# Side-chain swaps in a nanobody against an Alteromonadales toxin

The target is a toxin from Alteromonadales, possibly one domain of it.

Target sequence: MSEYTLSNRAVDDLTRIYQYTVADFGIEQADAYLNGMQECFNLLASKPKIANNVTDIRAGYLRYLYRKHSIFFKVRTKDIFIVRVLHQQMKYELHLTS

Starting nanobody, numbered sequentially along the chain: QVKLEESGGGLVQAGGSLRLSCAASERTSNPLSMAWFRQAPGAEREFVAVILFILDQTYYADSVKGRFTISRDNAKVTVYLQMNNLKREDTAVYFCAVSDLFTQNGPPELYDYWGQGTQVTVSS

The two are predicted to dock like this:
């Protein structure tokens, strides 16, 4: 009964990730990467406690590293809300502010 | 280049069902979103439903939510629109479209390729 919902910014993040991965590694690798990330979203929806709390940067946010990208999300009553998907080397404080 | 071909339209009584199909061919890149739009006589094209490739997230216009279901065939790039409990106001030409962006209900301008359309007519 666990589901995930993507924010508008997370949808844009995923578009960029797919496009960069196609450019660097080709379509097959990009498809595989996003399939793995979708599976990760489902896992986080069912077991959000495997993620790390990042309250020092933003209250209520959890972070989970999937390969080269950090998934930032919040837990809601009926789902998890994927806020951003950012490259692990980015200064994500600047990208999590509203 | 992408060629889109819709099928499954026709005449149906109110309360009935139809299933539309949209097959994509001659692809040079994967689409990230595949959507259905519709256009009634004298109206502008309106968004109906979209499915995100790979992620399988779906989004619907409020007017069809709970009655229409968008889906796709994992084995090929074919998208379906199952339309249940059809109403007279659903009468329109239905178009499928693809985008190279993930989008949740974006305006028609975000869609790169469009099919020719298939007529759905809901009677009495």
């Amino acid at each position: 009964m666990s589901e995930y919902t993507l924010s508008n910014r997370a949808v844009d993040d995923l578009t960029r990730i797919y496009q960069y991965t196609v450019a660097d590694f080709g379509i097959e690798q990009a498809d595989a990467y996003l399939n793995g990330m979708q599976e990760c979203f489902n896992l986080l929806a069912s077991k959000p406690k495997i993620a790390n709390n990042v309250t020092d940067i933003r209250a209520g946010y959890l972070r989970y590293l999937y390969r080269k990208h950090s998934i930032f999300f919040k837990v809601r009553t009926k789902d998890i809300f994927i806020v951003r998907v950012l490259h692990q080397q980015m200064k994500y404080e600047l990208h999590l502010t509203s | 280049q992408v060629k889109l071909e819709e099928s499954g339209g026709g005449l149906v009584q109110a309360g009935g069902s139809l299933r539309l199909s949209c097959a994509a061919s001659e692809r040079t890149s994967n689409p990230l979103s595949m959507a259905w739009f519709r256009q009634a006589p004298g109206a502008e094209r309106e968004f109906v439903a979209v499915i995100l490739f790979i992620l399988d997230q779906t989004y619907y216009a409020d007017s069809v939510k709970g009655r229409f279901t968008i889906s796709r065939d994992n084995a090929k790039v074919t998208v379906y629109l199952q339309m249940n409990n059809l109403k007279r106001e659903d009468t329109a030409v239905y178009f499928c479209a693809v985008s190279d962006l993930f989008t949740q209900n974006g305006p028609p301008e975000l869609y790169d390729y469009w099919g020719q359309g298939t007529q759905v007519t809901v009677s009495s």

Every structure and binding outcome here is computed rather than measured.

## Round 1: Ile54Val

Q: The starting nanobody is the first working design. What happens when its CDR2 residue Ile54 becomes valine?

A: Computed binding goes down sharply, and the swap is dropped. Ile54 rests against the target's helical Tyr18, Asp31, Leu34 and Asn35, whereas the variant has no reliable pose. Valine is one carbon shorter and may underfill this site.

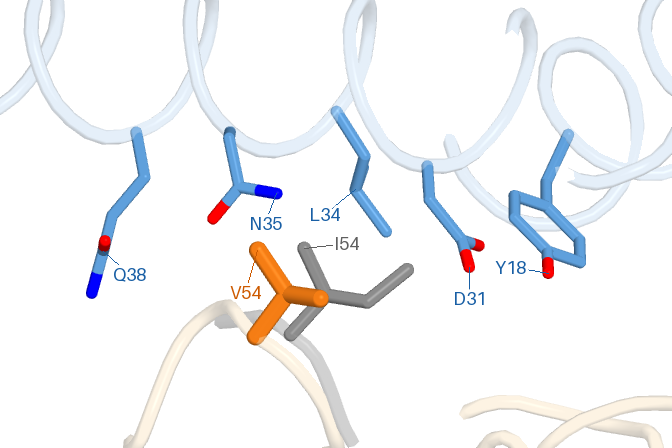
Ile54Val near the target's Tyr18, Asp31, Leu34 and Asn35, with the old side chain gray, the new one orange and target residues blue. The close-ups each come from a single predicted structure, whose polar contacts are dashed; the text follows the consensus of the predictions, so the two can differ.

## Round 2: Leu55Val

Q: How does valine fare in place of the neighboring Leu55?

A: It is far inferior by the score and is discarded. Leu55 lies against the target's Gln38 and hydrogen-bonds to it through a backbone contact. Valine yields no trustworthy placement, perhaps because it has less reach and branches closer to the main chain.

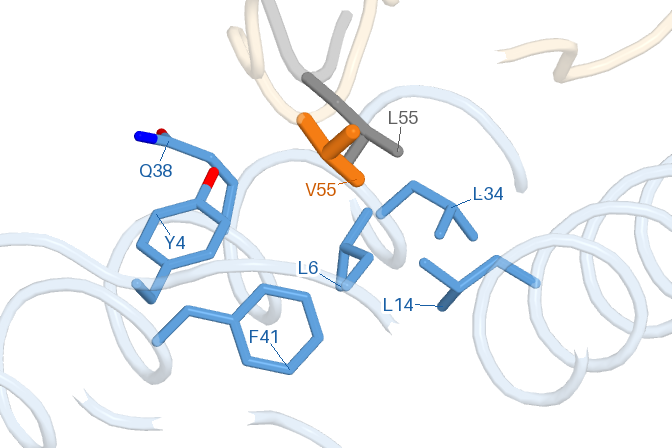
Leu55Val with the target's Leu14, Leu34, Gln38 and Phe41.

## Round 3: Ile54Met/Asp56Thr

Q: What do methionine at 54 and threonine at 56 do in CDR2?

A: The pair underperforms in silico and is not kept. Met54 retains the target's Tyr18, Asp31 and Leu34 but loses Asn35, while Thr56, like aspartate, only grazes Gln38. Hydrogen bonds from the binder's Leu55 and Gln57 also disappear. Flexible methionine may brace the loop less well, though neither swap is isolated.

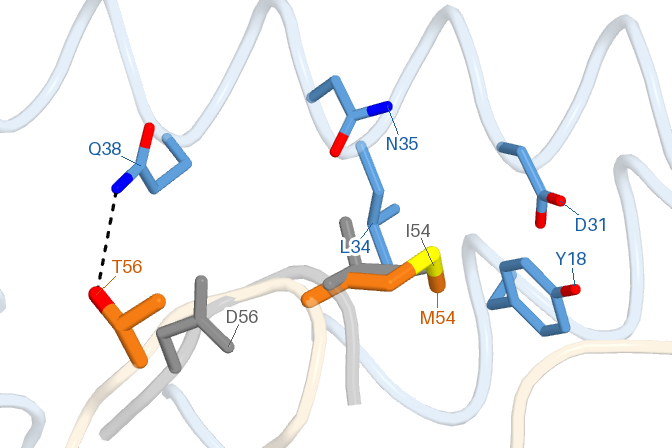
Ile54Met/Asp56Thr with the target's Tyr18, Asp31, Leu34, Asn35 and Gln38.

## Round 4: Ile54Thr/Leu101Phe

Q: How does threonine at 54 combine with phenylalanine at 101 in CDR3?

A: The combination is computed to be strongly unfavorable and is set aside. No dependable pose remains. Threonine puts a small polar group where Ile54 offers hydrocarbon, and phenylalanine adds bulk where Leu101 meets the target's Thr15. Either could be responsible.

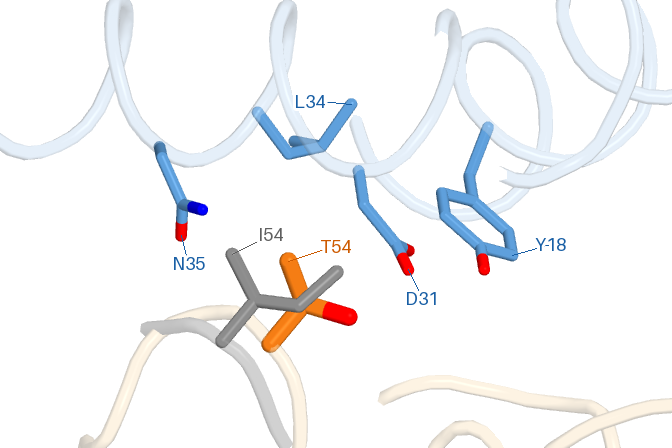
Ile54Thr with the target's Tyr18, Asp31, Leu34 and Asn35.

## Round 5: Leu101Val/Phe102Ser

Q: What follows from shrinking two adjacent CDR3 side chains?

A: This is expected to hurt greatly, so the working design stands. The binder's Leu101 and Phe102 both cover the target's Thr15, and Phe102 adds packing on Leu14 and a backbone hydrogen bond with Thr15. The variant cannot be placed with confidence, plausibly because so much nonpolar surface is removed.

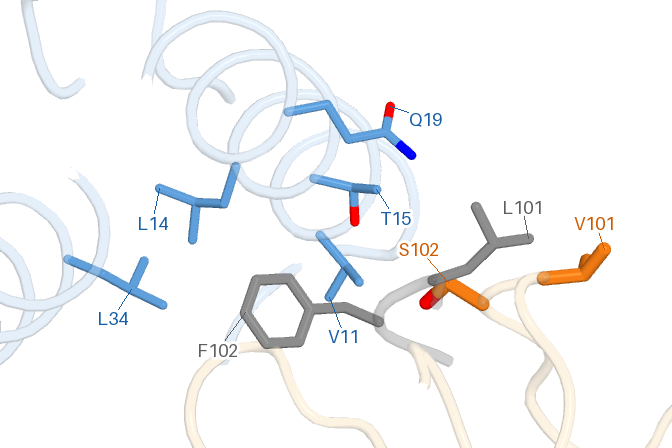
Leu101Val/Phe102Ser with the target's Val11, Leu14, Thr15 and Leu34.

## Round 6: Phe102Tyr

Q: What does adding a hydroxyl to the binder's Phe102 do?

A: Computed binding falls steeply, and phenylalanine stays. Tyrosine leaves the pose uncertain. The original ring sits against the target's Leu14 and Thr15, where a hydroxyl may find neither room nor a hydrogen-bond partner.

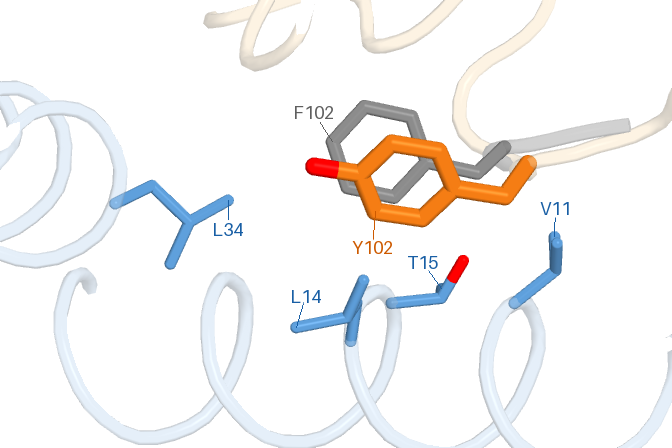
Phe102Tyr laid onto the earlier design's pose, with the target's Val11, Leu14, Thr15 and Leu34.

## Round 7: Asn30Ile/Leu32Tyr

Q: How does CDR1 respond to isoleucine at 30 and tyrosine at 32?

A: The variant underperforms badly in silico and is abandoned. The binder's Asn30 hydrogen-bonds to the target's Tyr18, and Leu32 nestles against Thr15 and Tyr18. Isoleucine cannot make that side-chain bond and tyrosine may crowd the helix, but no reliable pose emerges to test either idea.

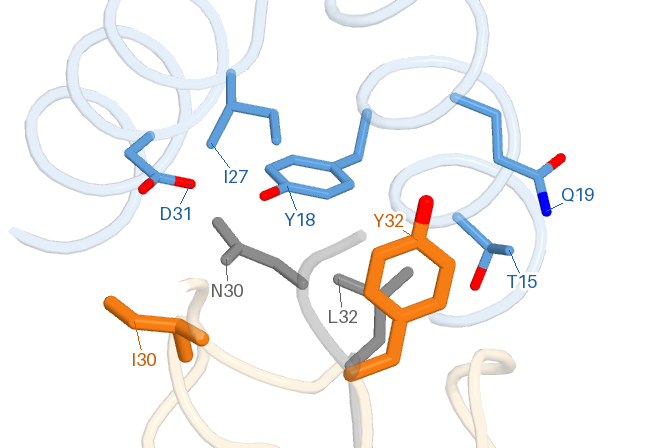
Asn30Ile/Leu32Tyr with the target's Thr15, Tyr18, Ile27 and Asp31.

## Round 8: Phe53Trp/Asp100Arg

Q: What comes of a larger ring in CDR2 and a charge reversal in CDR3?

A: Computed binding is about level, and the swaps are not adopted. Neither ring at 53 touches the target consistently, and Arg100 only brushes the target's Gln19, which suggests both positions are peripheral. The binder's Gln104 gains a hydrogen bond to the target's Asn8, while CDR2 loses contacts with Tyr4, Tyr18 and Gln38.

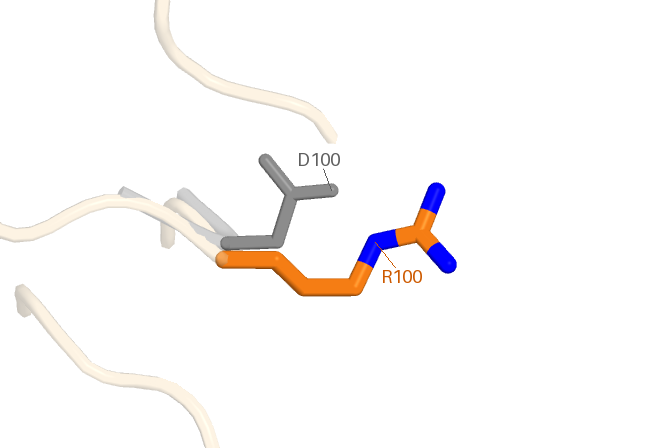
Asp100Arg, with no target residue close enough to be drawn.

## Round 9: Leu55Ile/Asp56Gly

Q: How do isoleucine at 55 and glycine at 56 fare in CDR2?

A: They are computed to be unfavorable and are left behind. Ile55 touches the target's Leu34 as well as Gln38 but lacks leucine's backbone hydrogen bond, and Gly56 makes no lasting contact. Branching near the main chain or a looser loop could outweigh the bond that the binder's Gln104 gains with the target's Asn8.

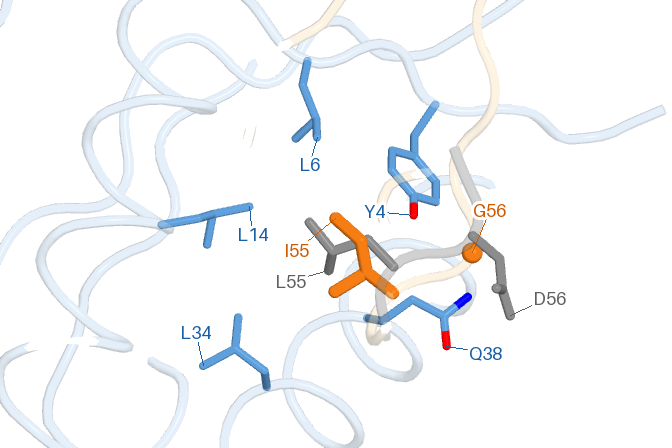
Leu55Ile/Asp56Gly with the target's Leu14, Leu34 and Gln38.

## Round 10: Asp100Arg/Phe102Leu

Q: What happens when arginine at 100 accompanies leucine at 102 in CDR3?

A: The result is much inferior by the score, and neither swap is kept. No credible pose forms. Since Arg100 is tolerated in round 8, suspicion falls on Leu102, which may not match the flat ring's fit against the target's Leu14 and Thr15.

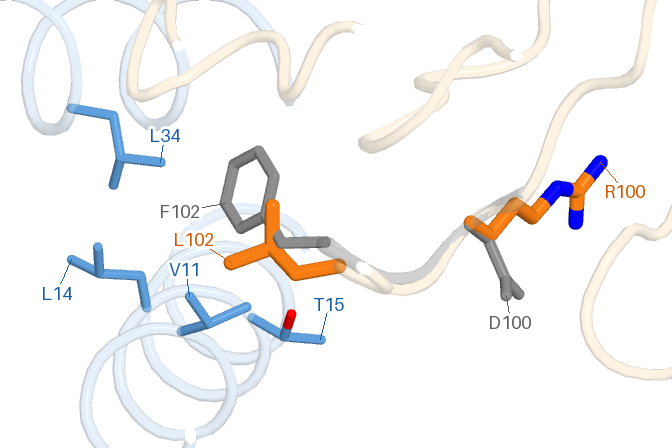
Asp100Arg/Phe102Leu laid onto the earlier design's pose, with the target's Leu14, Thr15 and Leu34.

## Round 11: Ser29Pro/Leu55Phe

Q: What do proline at 29 in CDR1 and phenylalanine at 55 in CDR2 bring?

A: Computed binding goes up, and this becomes the working design. Beyond the target's Gln38, Phe55 reaches Leu14, Leu34 and Phe41 and forms a backbone hydrogen bond with Tyr4 on the strand. Pro29 gives up serine's faint contact with the target's Ile27.

The binder's Gln104 now leans on the target's Asn8, while Ile54 loses Asp31 and Gln57 loses its bond to Tyr4. Filling a hydrophobic patch is the likeliest explanation, although proline may contribute by stiffening CDR1.

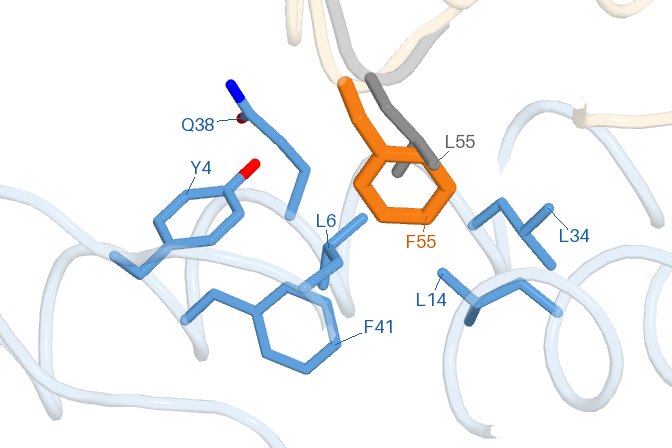
Leu55Phe with the target's Tyr4, Leu14, Leu34, Gln38 and Phe41.

## Round 12: Leu110Lys

Q: What is the effect of lysine in place of Leu110 in CDR3?

A: The swap is expected to help and joins the working design. Neither side chain holds a contact with the target, so the contacts do not explain the gain.

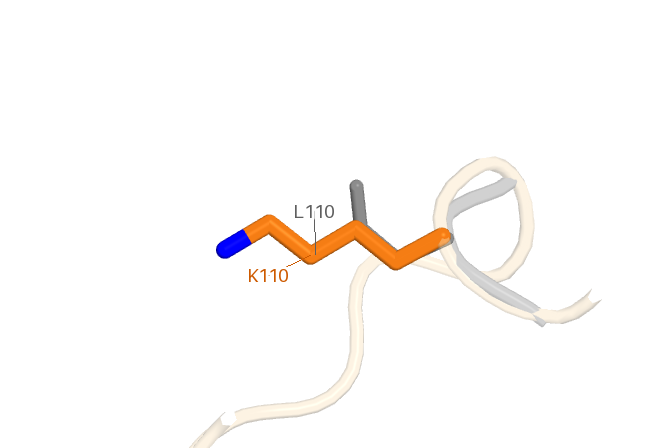
Leu110Lys, with no target residue near enough to be drawn.

## Round 13: Leu32Tyr/Phe102Trp

Q: How do larger aromatics fare at 32 in CDR1 and 102 in CDR3?

A: They are expected to hurt severely and are rejected. The pose shifts, and Tyr32 loses leucine's contact with the target's Tyr18. Trp102 keeps the target's Leu14 and Leu34 but loses both packing and the backbone bond at Thr15. The binder's Asn30, Leu101 and Gln104 lose packing too, suggesting that one or both rings are too bulky.

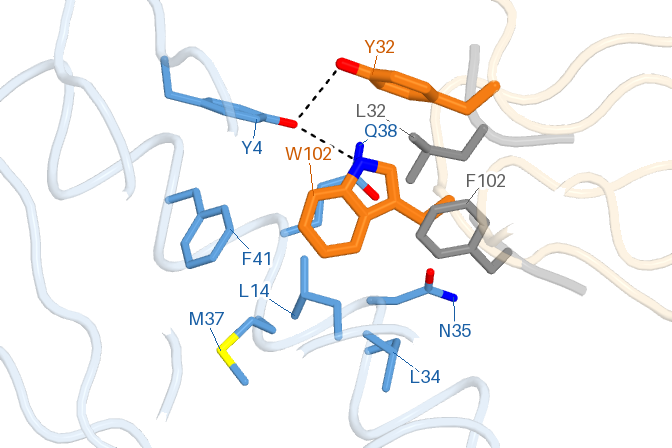
Leu32Tyr/Phe102Trp with the old binder laid onto the new pose, near the target's Leu14, Leu34, Gln38 and Phe41.

## Round 14: Asn30Tyr/Leu32Ser

Q: What if CDR1 grows at 30 and shrinks at 32?

A: Computed binding drops a long way, and the working design is unchanged. In that design, Asn30 hydrogen-bonds to the target's Tyr18 and Asp31 and touches Ile27, while Leu32 rests on Tyr18. The variant has no convincing pose, possibly from crowding at 30 or lost nonpolar contact at 32.

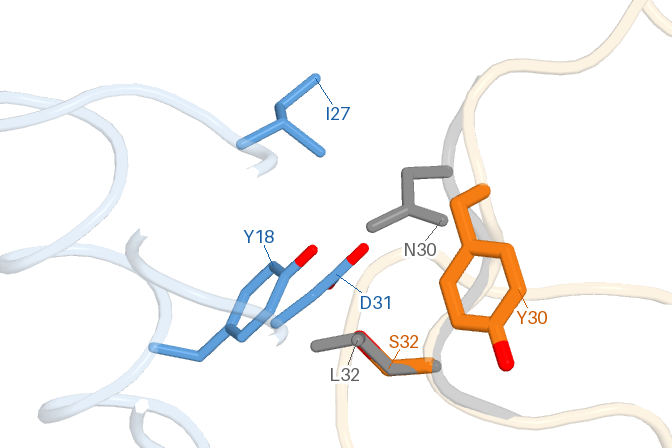
Asn30Tyr/Leu32Ser laid onto the earlier design's pose, with the target's Tyr18, Ile27 and Asp31.

## Round 15: Asn30Gly

Q: What does removing the binder's Asn30 side chain do?

A: The swap is computed to be roughly neutral and is not carried forward. Gly30 merely skims the target's Tyr18, while the binder's Pro29 settles against the target's Ile27. Asparagine's hydrogen bonds therefore seem dispensable here, perhaps because proline compensates.

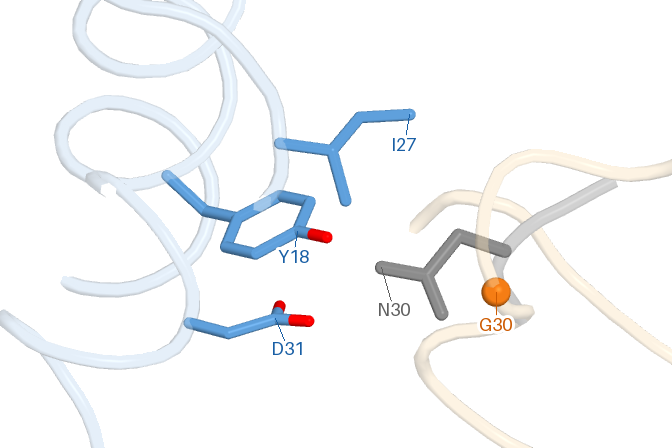
Asn30Gly with the target's Tyr18, Ile27 and Asp31.

## Round 16: Gln104Thr

Q: How does threonine compare with Gln104 in CDR3?

A: The two are about equal by the score, so glutamine remains. Thr104 preserves the hydrogen bond to the target's Asn8 and the contact with Val11, though it no longer packs against Asn8. The binder's Tyr59 gains a bond to the target's Leu6 backbone. A shorter polar side chain appears sufficient.

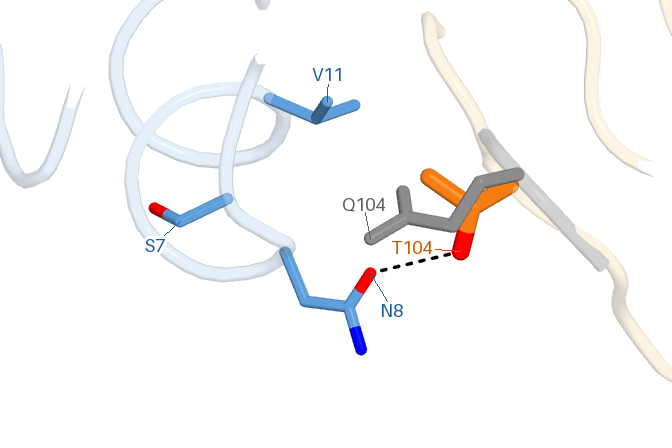
Gln104Thr with the target's Ser7, Asn8 and Val11.

## Round 17: Tyr59Trp/Asp112Ala

Q: What results from tryptophan at 59 in CDR2 and alanine at 112 in CDR3?

A: The pair outperforms the working design in silico and replaces it. Tyr59 hardly reaches the target's Leu6 and Val11, whereas Trp59 sits against Val11. The binder's Gln57 also gains a hydrogen bond to the target's Leu6 backbone. The broader ring plausibly covers nonpolar valine better, but Ala112 may contribute even though position 112 makes no stable contact.

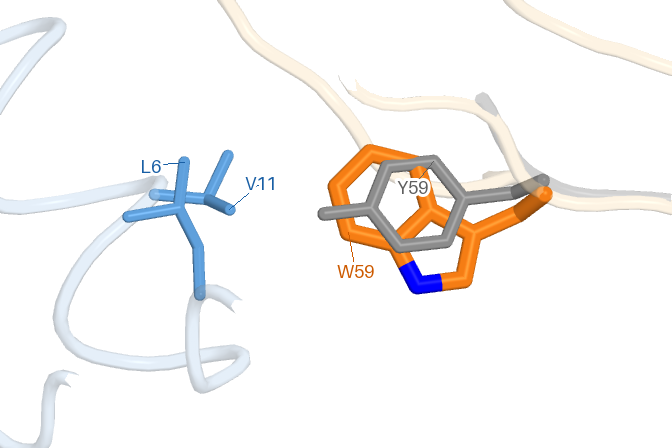
Tyr59Trp with the target's Leu6 and Val11.

## Round 18: Asn30Gly/Asp56Gly

Q: What happens with a glycine in both CDR1 and CDR2?

A: The pair is computed to be highly unfavorable and is discarded. Gly30 trades packing on the target's Ile27 for a glancing touch of Tyr18, position 56 stays clear of the target, and the binder's Phe55 gains the target's Leu6. These changes hardly explain the drop. Gly30 alone is neutral in an earlier design, so Gly56, or the two together, may loosen the loops.

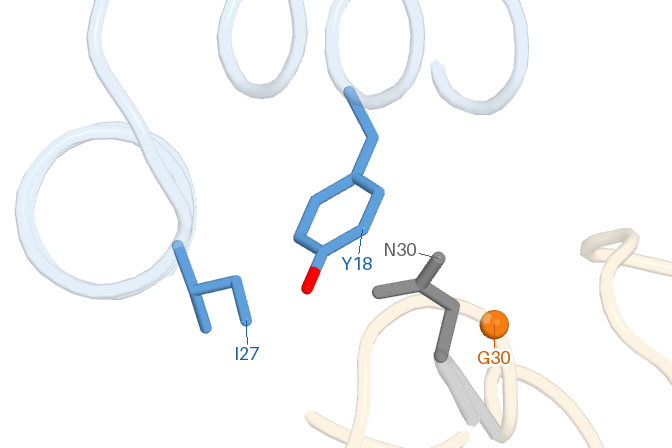
Asn30Gly with the target's Tyr18 and Ile27.

## Round 19: Leu101Glu

Q: How does glutamate fare in place of Leu101 in CDR3?

A: Computed binding goes down, and leucine is retained. Glu101 still lies against the target's Thr15, but the binder's Gln57 loses its bond to the target's Leu6 backbone. Partly shielding a charge from water probably costs more than covering leucine does.

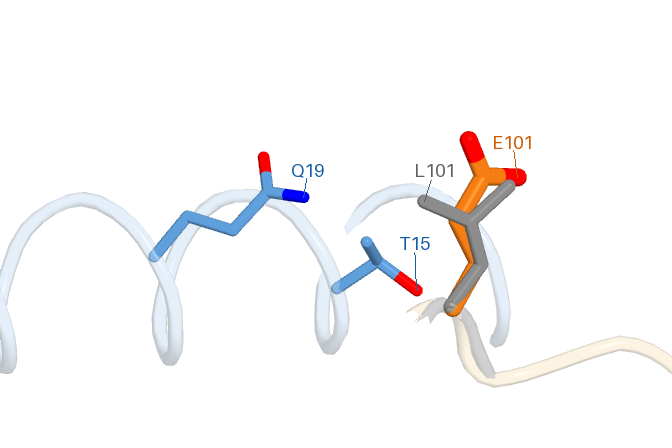
Leu101Glu with the target's Thr15 and Gln19.

## The resulting design

The best design comes from round 17 and carries Ser29Pro/Leu55Phe/Tyr59Trp/Leu110Lys/Asp112Ala. It is far superior to the start by the score, and its interface is predicted with confidence.

Final sequence: QVKLEESGGGLVQAGGSLRLSCAASERTPNPLSMAWFRQAPGAEREFVAVILFIFDQTWYADSVKGRFTISRDNAKVTVYLQMNNLKREDTAVYFCAVSDLFTQNGPPEKYAYWGQGTQVTVSS

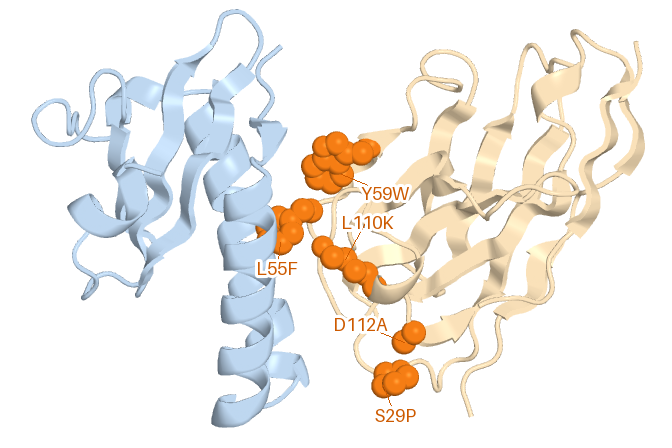
The whole final complex, with the target pale blue, the binder pale orange and side chains that differ from the start as orange spheres.

## What the target wants from a binder

The predictions favor a hydrophobic core of binder residues against the target's helices: Phe55 on Leu14, Leu34, Gln38 and Phe41; Phe102 on Leu14, Thr15 and Leu34; and Ile54 on Leu34 and Asn35. Around that core, they favor leucines at 32 and 101, covering the target's Tyr18 and Thr15, and a broad ring at 59 over Val11.

Polar contacts line the edge. The binder's Gln57 bonds to the target's strand backbone at Tyr4 and Leu6, and glutamine or threonine at 104 bonds to Asn8. Lys110 is favored without any steady contact.

The predictions argue against valine at 54 or 55, tyrosine at 102 and glutamate at 101. Paired swaps also counsel caution with other replacements at 32, 54 and 102, and with glycine at 56. Fit seems to matter as much as hydrophobicity, since a single missing carbon or added hydroxyl can undo the modelled interface.